# Side-chain replacements in a nanobody against a YCII-related domain-containing protein

The target is a YCII-related domain-containing protein from Bacteroidota.

Target sequence: MHFILTYNTVDRFNDRKMRFRKEHLELVREYYDTGILIMGGALLEPNDVAVLIFKCESPREVEQFITSDPYYKNGLINSFDIRPWSVAIGGKSAPN

Starting nanobody, numbered sequentially along the chain: DVQLVESGGGLVQPGGSLRLSCAASGDIFSISVNGWYRQAPGKQRELVATIRDGVPPNYADSVKGRFTISRDNAKNTVYLQMNSLRPEDTAVYYCNAFVYFYDGTIRMYWGQGTLVTVSS

A model of the two together, with the target as the first chain:
Amino acid sequence: MHFILTYNTVDRFNDRKMRFRKEHLELVREYYDTGILIMGGALLEPNDVAVLIFKCESPREVEQFITSDPYYKNGLINSFDIRPWSVAIGGKSAPN
Amino acid sequence: DVQLVESGGGLVQPGGSLRLSCAASGDIFSISVNGWYRQAPGKQRELVATIRDGVPPNYADSVKGRFTISRDNAKNTVYLQMNSLRPEDTAVYYCNAFVYFYDGTIRMYWGQGTLVTVSS
């Protein structure tokens, strides 16, 4: 199952996130290394939206990522949505 | 069309208690996670407590042992019991909710905030 997480970030996010960036990237690396987080990035110009793609059994794992994220915990996320997503192309190979 | 409404803030003396409530209304399939945040003047909004079914509540270190988060799923209402209040707890308190919709979308909503002032 795949999910798309979209973060809408606060004004001046790039400046305000700097104190939390190390802890955030450690969380991102952990989820990427376990195969749950597939890809993540931020829109450019303006840099006010982040998009993260998850492969997991339940949106609960996406919620766990969000509640553990220092960006969320420290009020840098204005809003988010999580949408189930049917993958037509890309991503990791599925096991048989 | 989802709305979160906080209540229960006010002026209280140090060592006192307050109970905050946050009621959710609208076309909601379910709520998975509730949280309480606070924002003191000139500071960033910070997490105070979170709750979801099947997991022990989580608290910021600064409030552990003094604050208790709970919820009533039948009423779509989350509470924050604040005991042994200190002047540094003075802030606008905001609730949020991770709301599940019938189309499978999950979105986060914020309440309007309720002011808590701890002063002698």

Every structure and binding outcome here is computed, and none is measured.

## M108L

Problem: In the nanobody's CDR3, M108 rests against target Y72, S79 and F80 and forms a backbone-to-backbone hydrogen bond with F80. What does leucine do here?

Solution: The mutant is predicted to bind more tightly and becomes the parent, the design that later replacements build on. L108 keeps the same contacts. Leucine is less flexible than methionine and may fit this partly aromatic patch at a lower cost in lost motion.

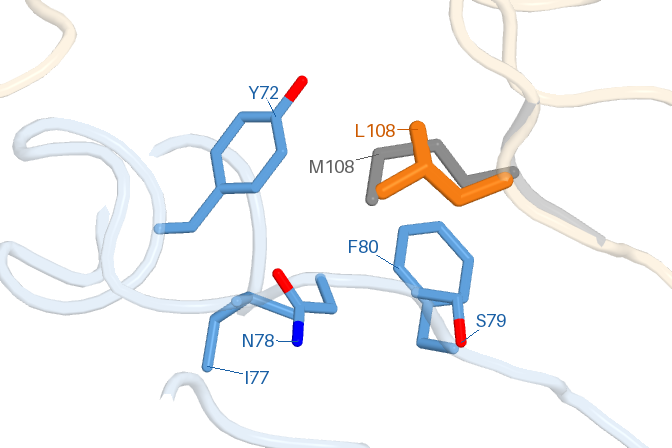
M108L beside target Y72, S79 and F80, with the old side chain gray, the new one orange and target residues blue. The close-ups each come from a single predicted structure, whose polar contacts are dashed; the description keeps to bonds found in a majority of the models.

## L108E

Problem: The parent's L108 lies against target Y72, S79 and F80. Can glutamate take its place?

Solution: The predicted effect is strongly negative, and the parent stays. The mutant cannot be placed reliably on the target. Pressing a charge against aromatic rings probably costs hydration that the site cannot repay.

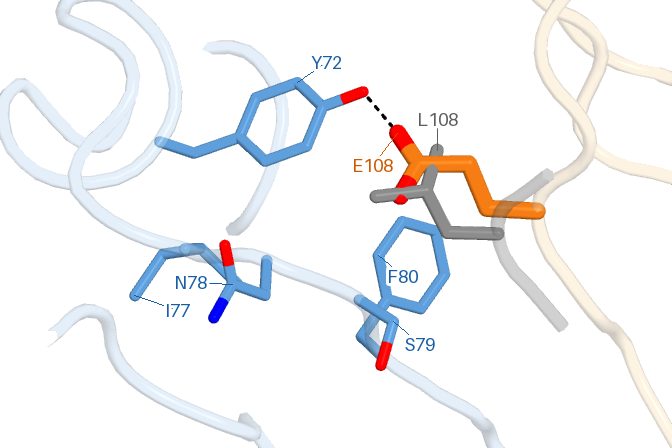
L108E with target Y72, S79 and F80.

## F98I

Problem: F98, in CDR3, touches target E63, I66, T67, Y72 and F80. How does isoleucine compare?

Solution: This mutant is a far poorer predicted binder and is dropped. I98 reaches only target E63 and F80. Other contacts rearrange: nanobody R52, for example, trades its hydrogen bond to target Q64 for a salt bridge with E63. The smaller side chain probably cannot cover what the ring did.

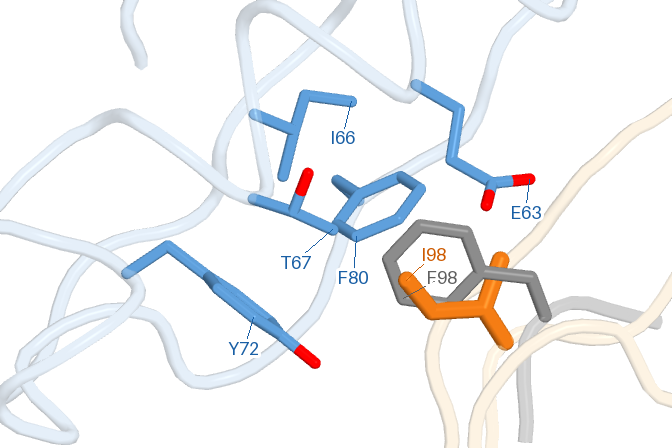
F98I among target E63, I66, T67, Y72 and F80.

## R52M+N58D

Problem: In CDR2, R52 hydrogen-bonds to target Q64, while N58 has no lasting contact with the target. What happens when they become methionine and aspartate?

Solution: The double mutant is predicted to bind more tightly and is the new parent. M52 lies against target R60, and D58 makes no consistent contact. Removing a positive charge near R60 may ease repulsion, but neither replacement is tested alone, so neither can take the credit.

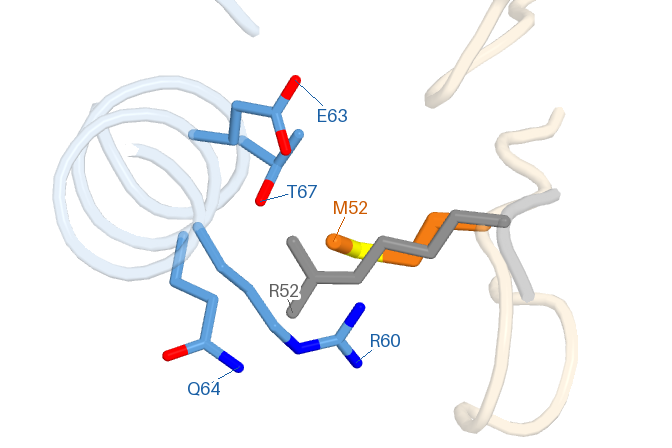
R52M near target R60, E63, Q64 and T67.

## L108F

Problem: Nanobody L108 meets two target rings, Y72 and F80, along with S79. How does a ring of its own fare?

Solution: The mutant is predicted to bind more weakly, so leucine remains. F108 keeps the old contacts and adds target N78, but nanobody N96 loses its hydrogen bond to target Y72. The extra bulk may disturb the fit around that tyrosine.

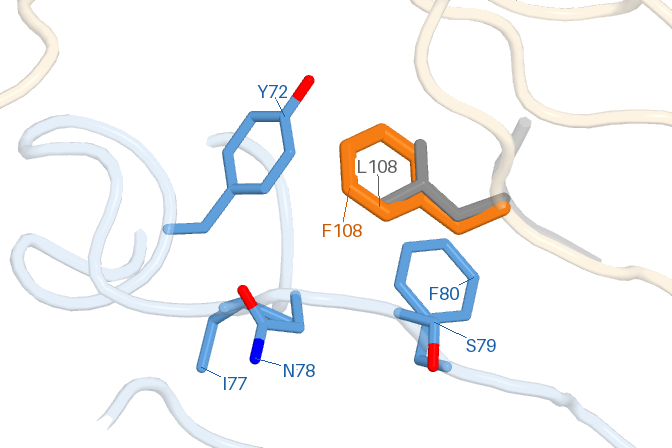
L108F beside target Y72, N78, S79 and F80.

## L108E with the altered CDR2

Problem: The parent now carries R52M+N58D, and its L108 still touches target Y72, S79 and F80. What does glutamate do in this setting?

Solution: Again the mutant is predicted to bind much more weakly and is discarded. This time E108 is modelled touching target S79 and F80 and hydrogen-bonding to Y72 and the F80 backbone. Nanobody R107 gains a salt bridge with target D81, while nanobody Y37 and Y100 lose hydrogen bonds to target Y72 and E63, respectively. The new polar contacts apparently cannot make up for putting a charge in a nonpolar site.

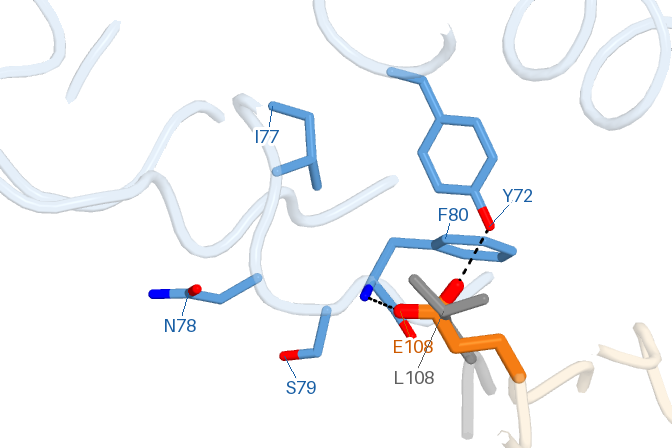
L108E next to target Y72, S79 and F80.

## G104I

Problem: G104, in CDR3, only grazes target I82 and P84. What follows from giving it an isoleucine side chain?

Solution: The predicted effect is negative, and glycine stays. I104 reaches target M1, F3, P59 and P84, so the added contacts do not explain the result. The loop may need a backbone shape that glycine adopts more easily.

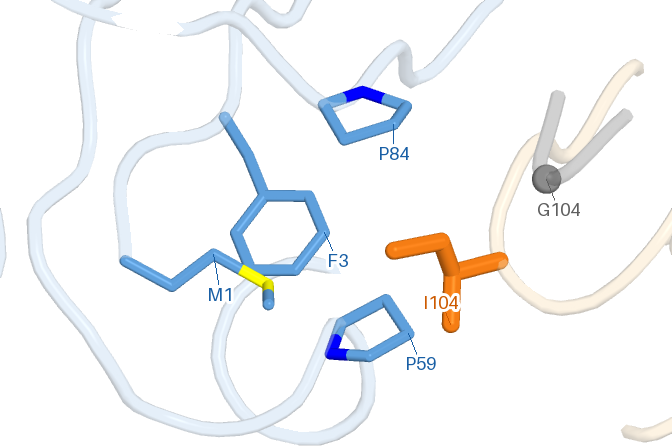
G104I with target M1, F3, P59 and P84.

## I106Y

Problem: I106, in CDR3, nestles against target P59 and I82, and its backbone hydrogen-bonds to that of I82. Does tyrosine suit this position?

Solution: The mutant is a much poorer predicted binder and is set aside. No dependable bound arrangement emerges. The long ring may be too large to sit here while the backbones stay paired.

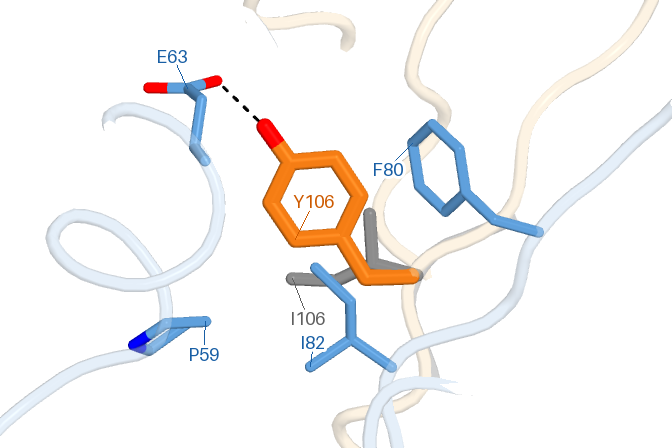
I106Y near target P59, E63, F80 and I82.

## F98L

Problem: Nanobody F98 spans target E63, I66, T67, Y72 and F80. Can leucine, which branches farther from the backbone than isoleucine, do the same job?

Solution: Binding is predicted to be far weaker, and the parent keeps F98. The mutant's position on the target is uncertain. With two aliphatic replacements faring badly, the ring's size and flat shape seem to matter beyond hydrophobicity alone.

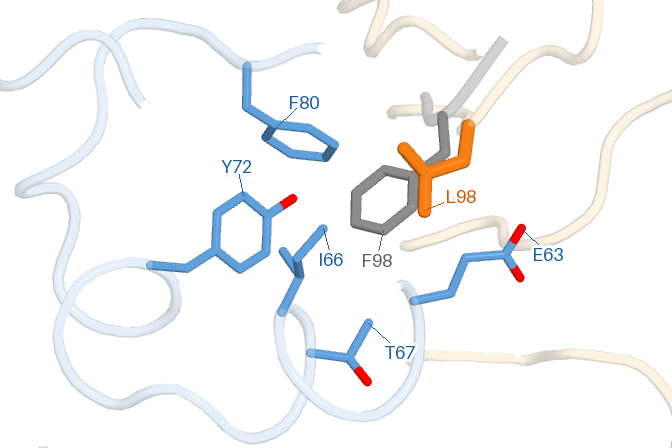
F98L among target E63, I66, T67, Y72 and F80.

## G104Y+I106Y

Problem: Nanobody G104 brushes target I82 and P84, while I106 sits against target P59 and I82. What if both become tyrosine?

Solution: The predicted effect is strongly negative, with no trustworthy placement on the target, and the parent is unchanged. I106Y alone has a similar outcome, so the contribution of G104Y cannot be judged.

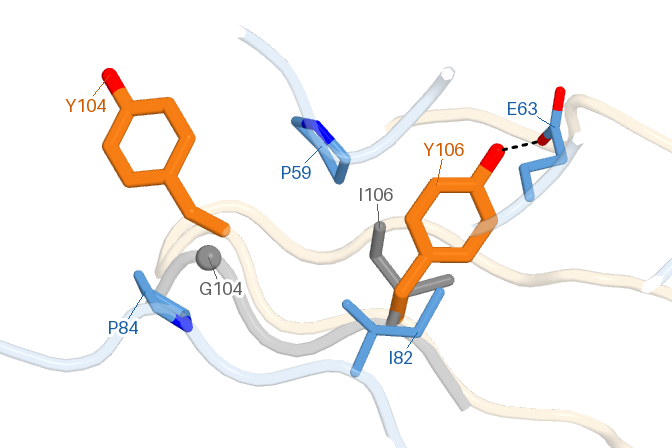
G104Y+I106Y with target P59, E63, I82 and P84.

## F101L

Problem: F101 belongs to CDR3 but makes no persistent contact with the target. Does changing it to leucine matter?

Solution: The mutant is a better predicted binder and takes over as parent. L101 has no regular contact either, but nanobody T105 now touches target D81, and nanobody R107 forms a salt bridge with it. The benefit is probably indirect, perhaps through a shift in how the loop sits.

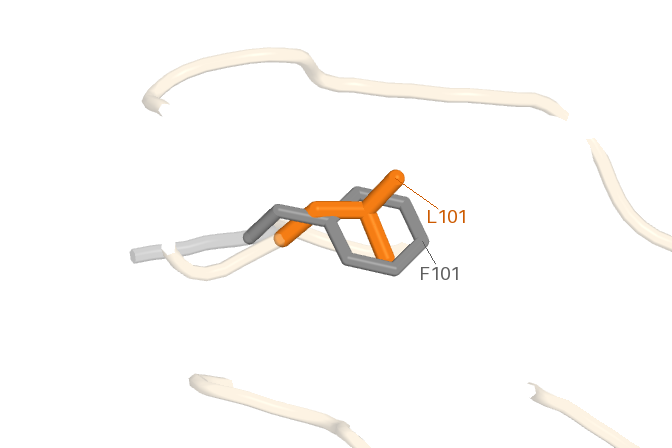
F101L, with no target residue close enough to be drawn.

## Y100R

Problem: Y100, in CDR3, lies against target P59 and E63 and hydrogen-bonds to E63. What does a positively charged arginine do near that glutamate?

Solution: Predicted binding is essentially unchanged, and Y100 is retained. R100 forms no stable contact with the target, not even a salt bridge. The tyrosine's contacts may contribute less than their appearance suggests.

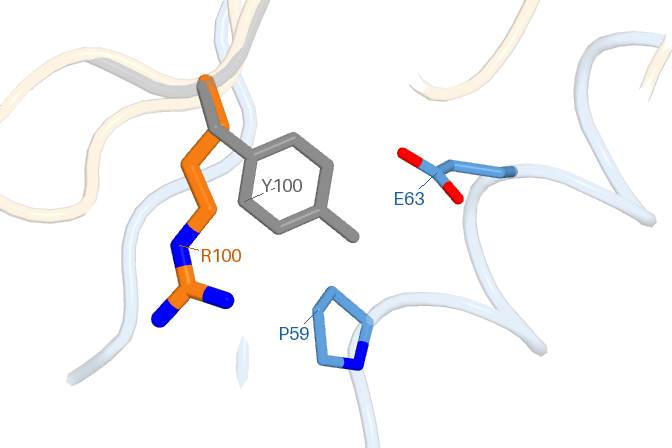
Y100R near target P59 and E63.

## F98I in the current parent

Problem: The parent has acquired R52M+N58D+F101L since isoleucine was last tried here, and its F98 still touches target E63, I66, T67, Y72 and F80. How does F98I fare now?

Solution: Once more the mutant is a far poorer predicted binder and is not kept. I98 touches target E63, Y72 and F80 but misses I66 and T67. Nanobody M52 picks up target T67, yet nanobody V33, Y37 and L47 lose contacts with target T67, Y72 and K73, respectively. The ring seems to help seat the surrounding interface too.

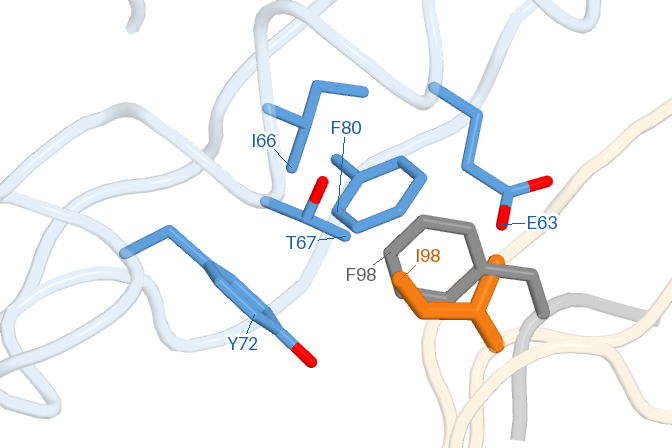
F98I with target E63, I66, T67, Y72 and F80.

## D103S

Problem: D103, in CDR3, has no sustained contact with the target. What comes of exchanging its charge for serine's hydroxyl?

Solution: The predicted effect is neutral, so the parent keeps D103. S103 does not engage the target either, and both side chains probably face solvent.

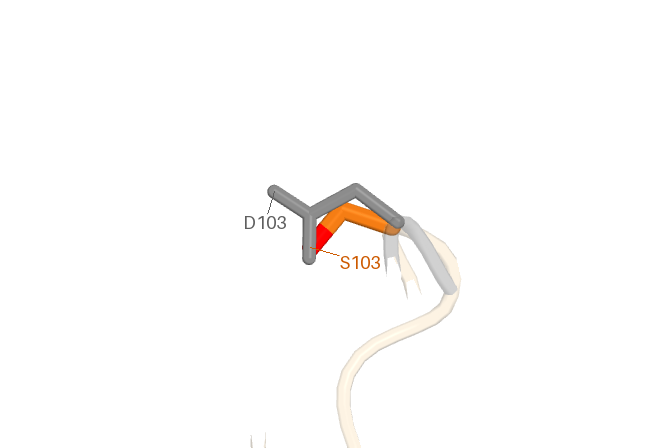
D103S, with no target residue near enough to be shown.

## D58G

Problem: In the current parent, D58 of CDR2 makes only glancing contact with target K73. What happens without its side chain?

Solution: The mutant is predicted to bind about as tightly as the parent, which stays. G58 has no consistent target contact. The aspartate's attraction to K73 thus seems minor, which hints, without proving, that R52M matters more in the earlier pair.

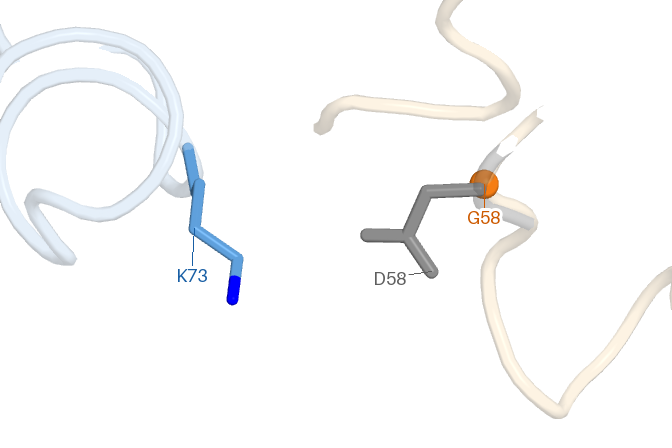
D58G near target K73.

## L108I

Problem: Nanobody L108 contacts target Y72, S79 and F80. How does its isomer, isoleucine, compare?

Solution: The mutant is predicted to bind more weakly, and leucine is kept. I108 has the same partners and the same backbone hydrogen bond. Nanobody Y37 gains a hydrogen bond to target Y72, while nanobody V33 loses touch with target T67. These contacts do not clearly explain the result, though branching next to the backbone may subtly alter the fit.

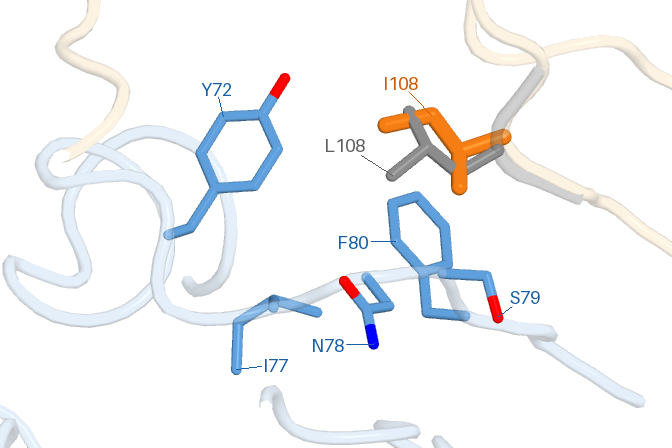
L108I beside target Y72, S79 and F80.

## The final design

The best design overall carries R52M+N58D+F101L+M108L. It is predicted to bind far more tightly than the starting nanobody, and its interface is modelled with confidence.

Final sequence: DVQLVESGGGLVQPGGSLRLSCAASGDIFSISVNGWYRQAPGKQRELVATIMDGVPPDYADSVKGRFTISRDNAKNTVYLQMNSLRPEDTAVYYCNAFVYLYDGTIRLYWGQGTLVTVSS

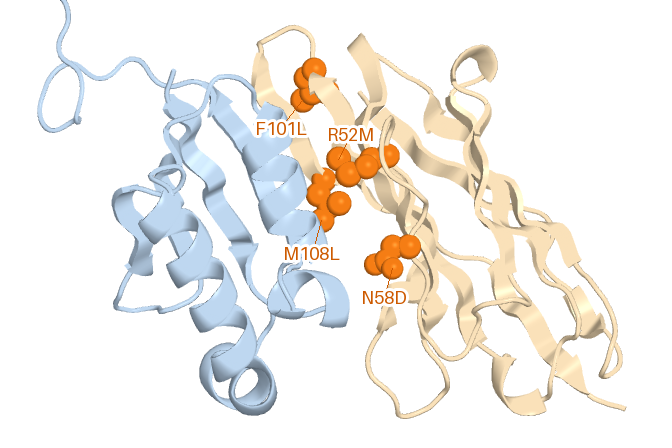
The whole final complex, with the target pale blue, the nanobody pale orange and the side chains that differ from the start as orange spheres.

## What this target wants from a binder

The predictions favor a CDR3 that pairs with the target's strand while covering the neighboring helical surface. Nanobody I106 and L108 hydrogen-bond through their backbones to target I82 and F80, and between them R107 forms a salt bridge with target D81. Nanobody Y37 and N96 hold target Y72, while L47 and W110 bond to the target backbone at K73 and N78, though these residues are not varied.

Three nanobody side chains stand out. Position 98 favors phenylalanine's broad ring over leucine or isoleucine. Position 106 favors compact isoleucine over tyrosine. Position 108 favors a medium-sized nonpolar residue, with leucine ahead of methionine, isoleucine and phenylalanine.

Around this core, the predictions favor glycine at 104, leucine at 101 and methionine at 52, the last tested only together with N58D. Positions 58, 100 and 103 tolerate the single replacements tried. They argue most strongly against a negative charge at 108, a bulky ring at 106 and the loss of the ring at 98.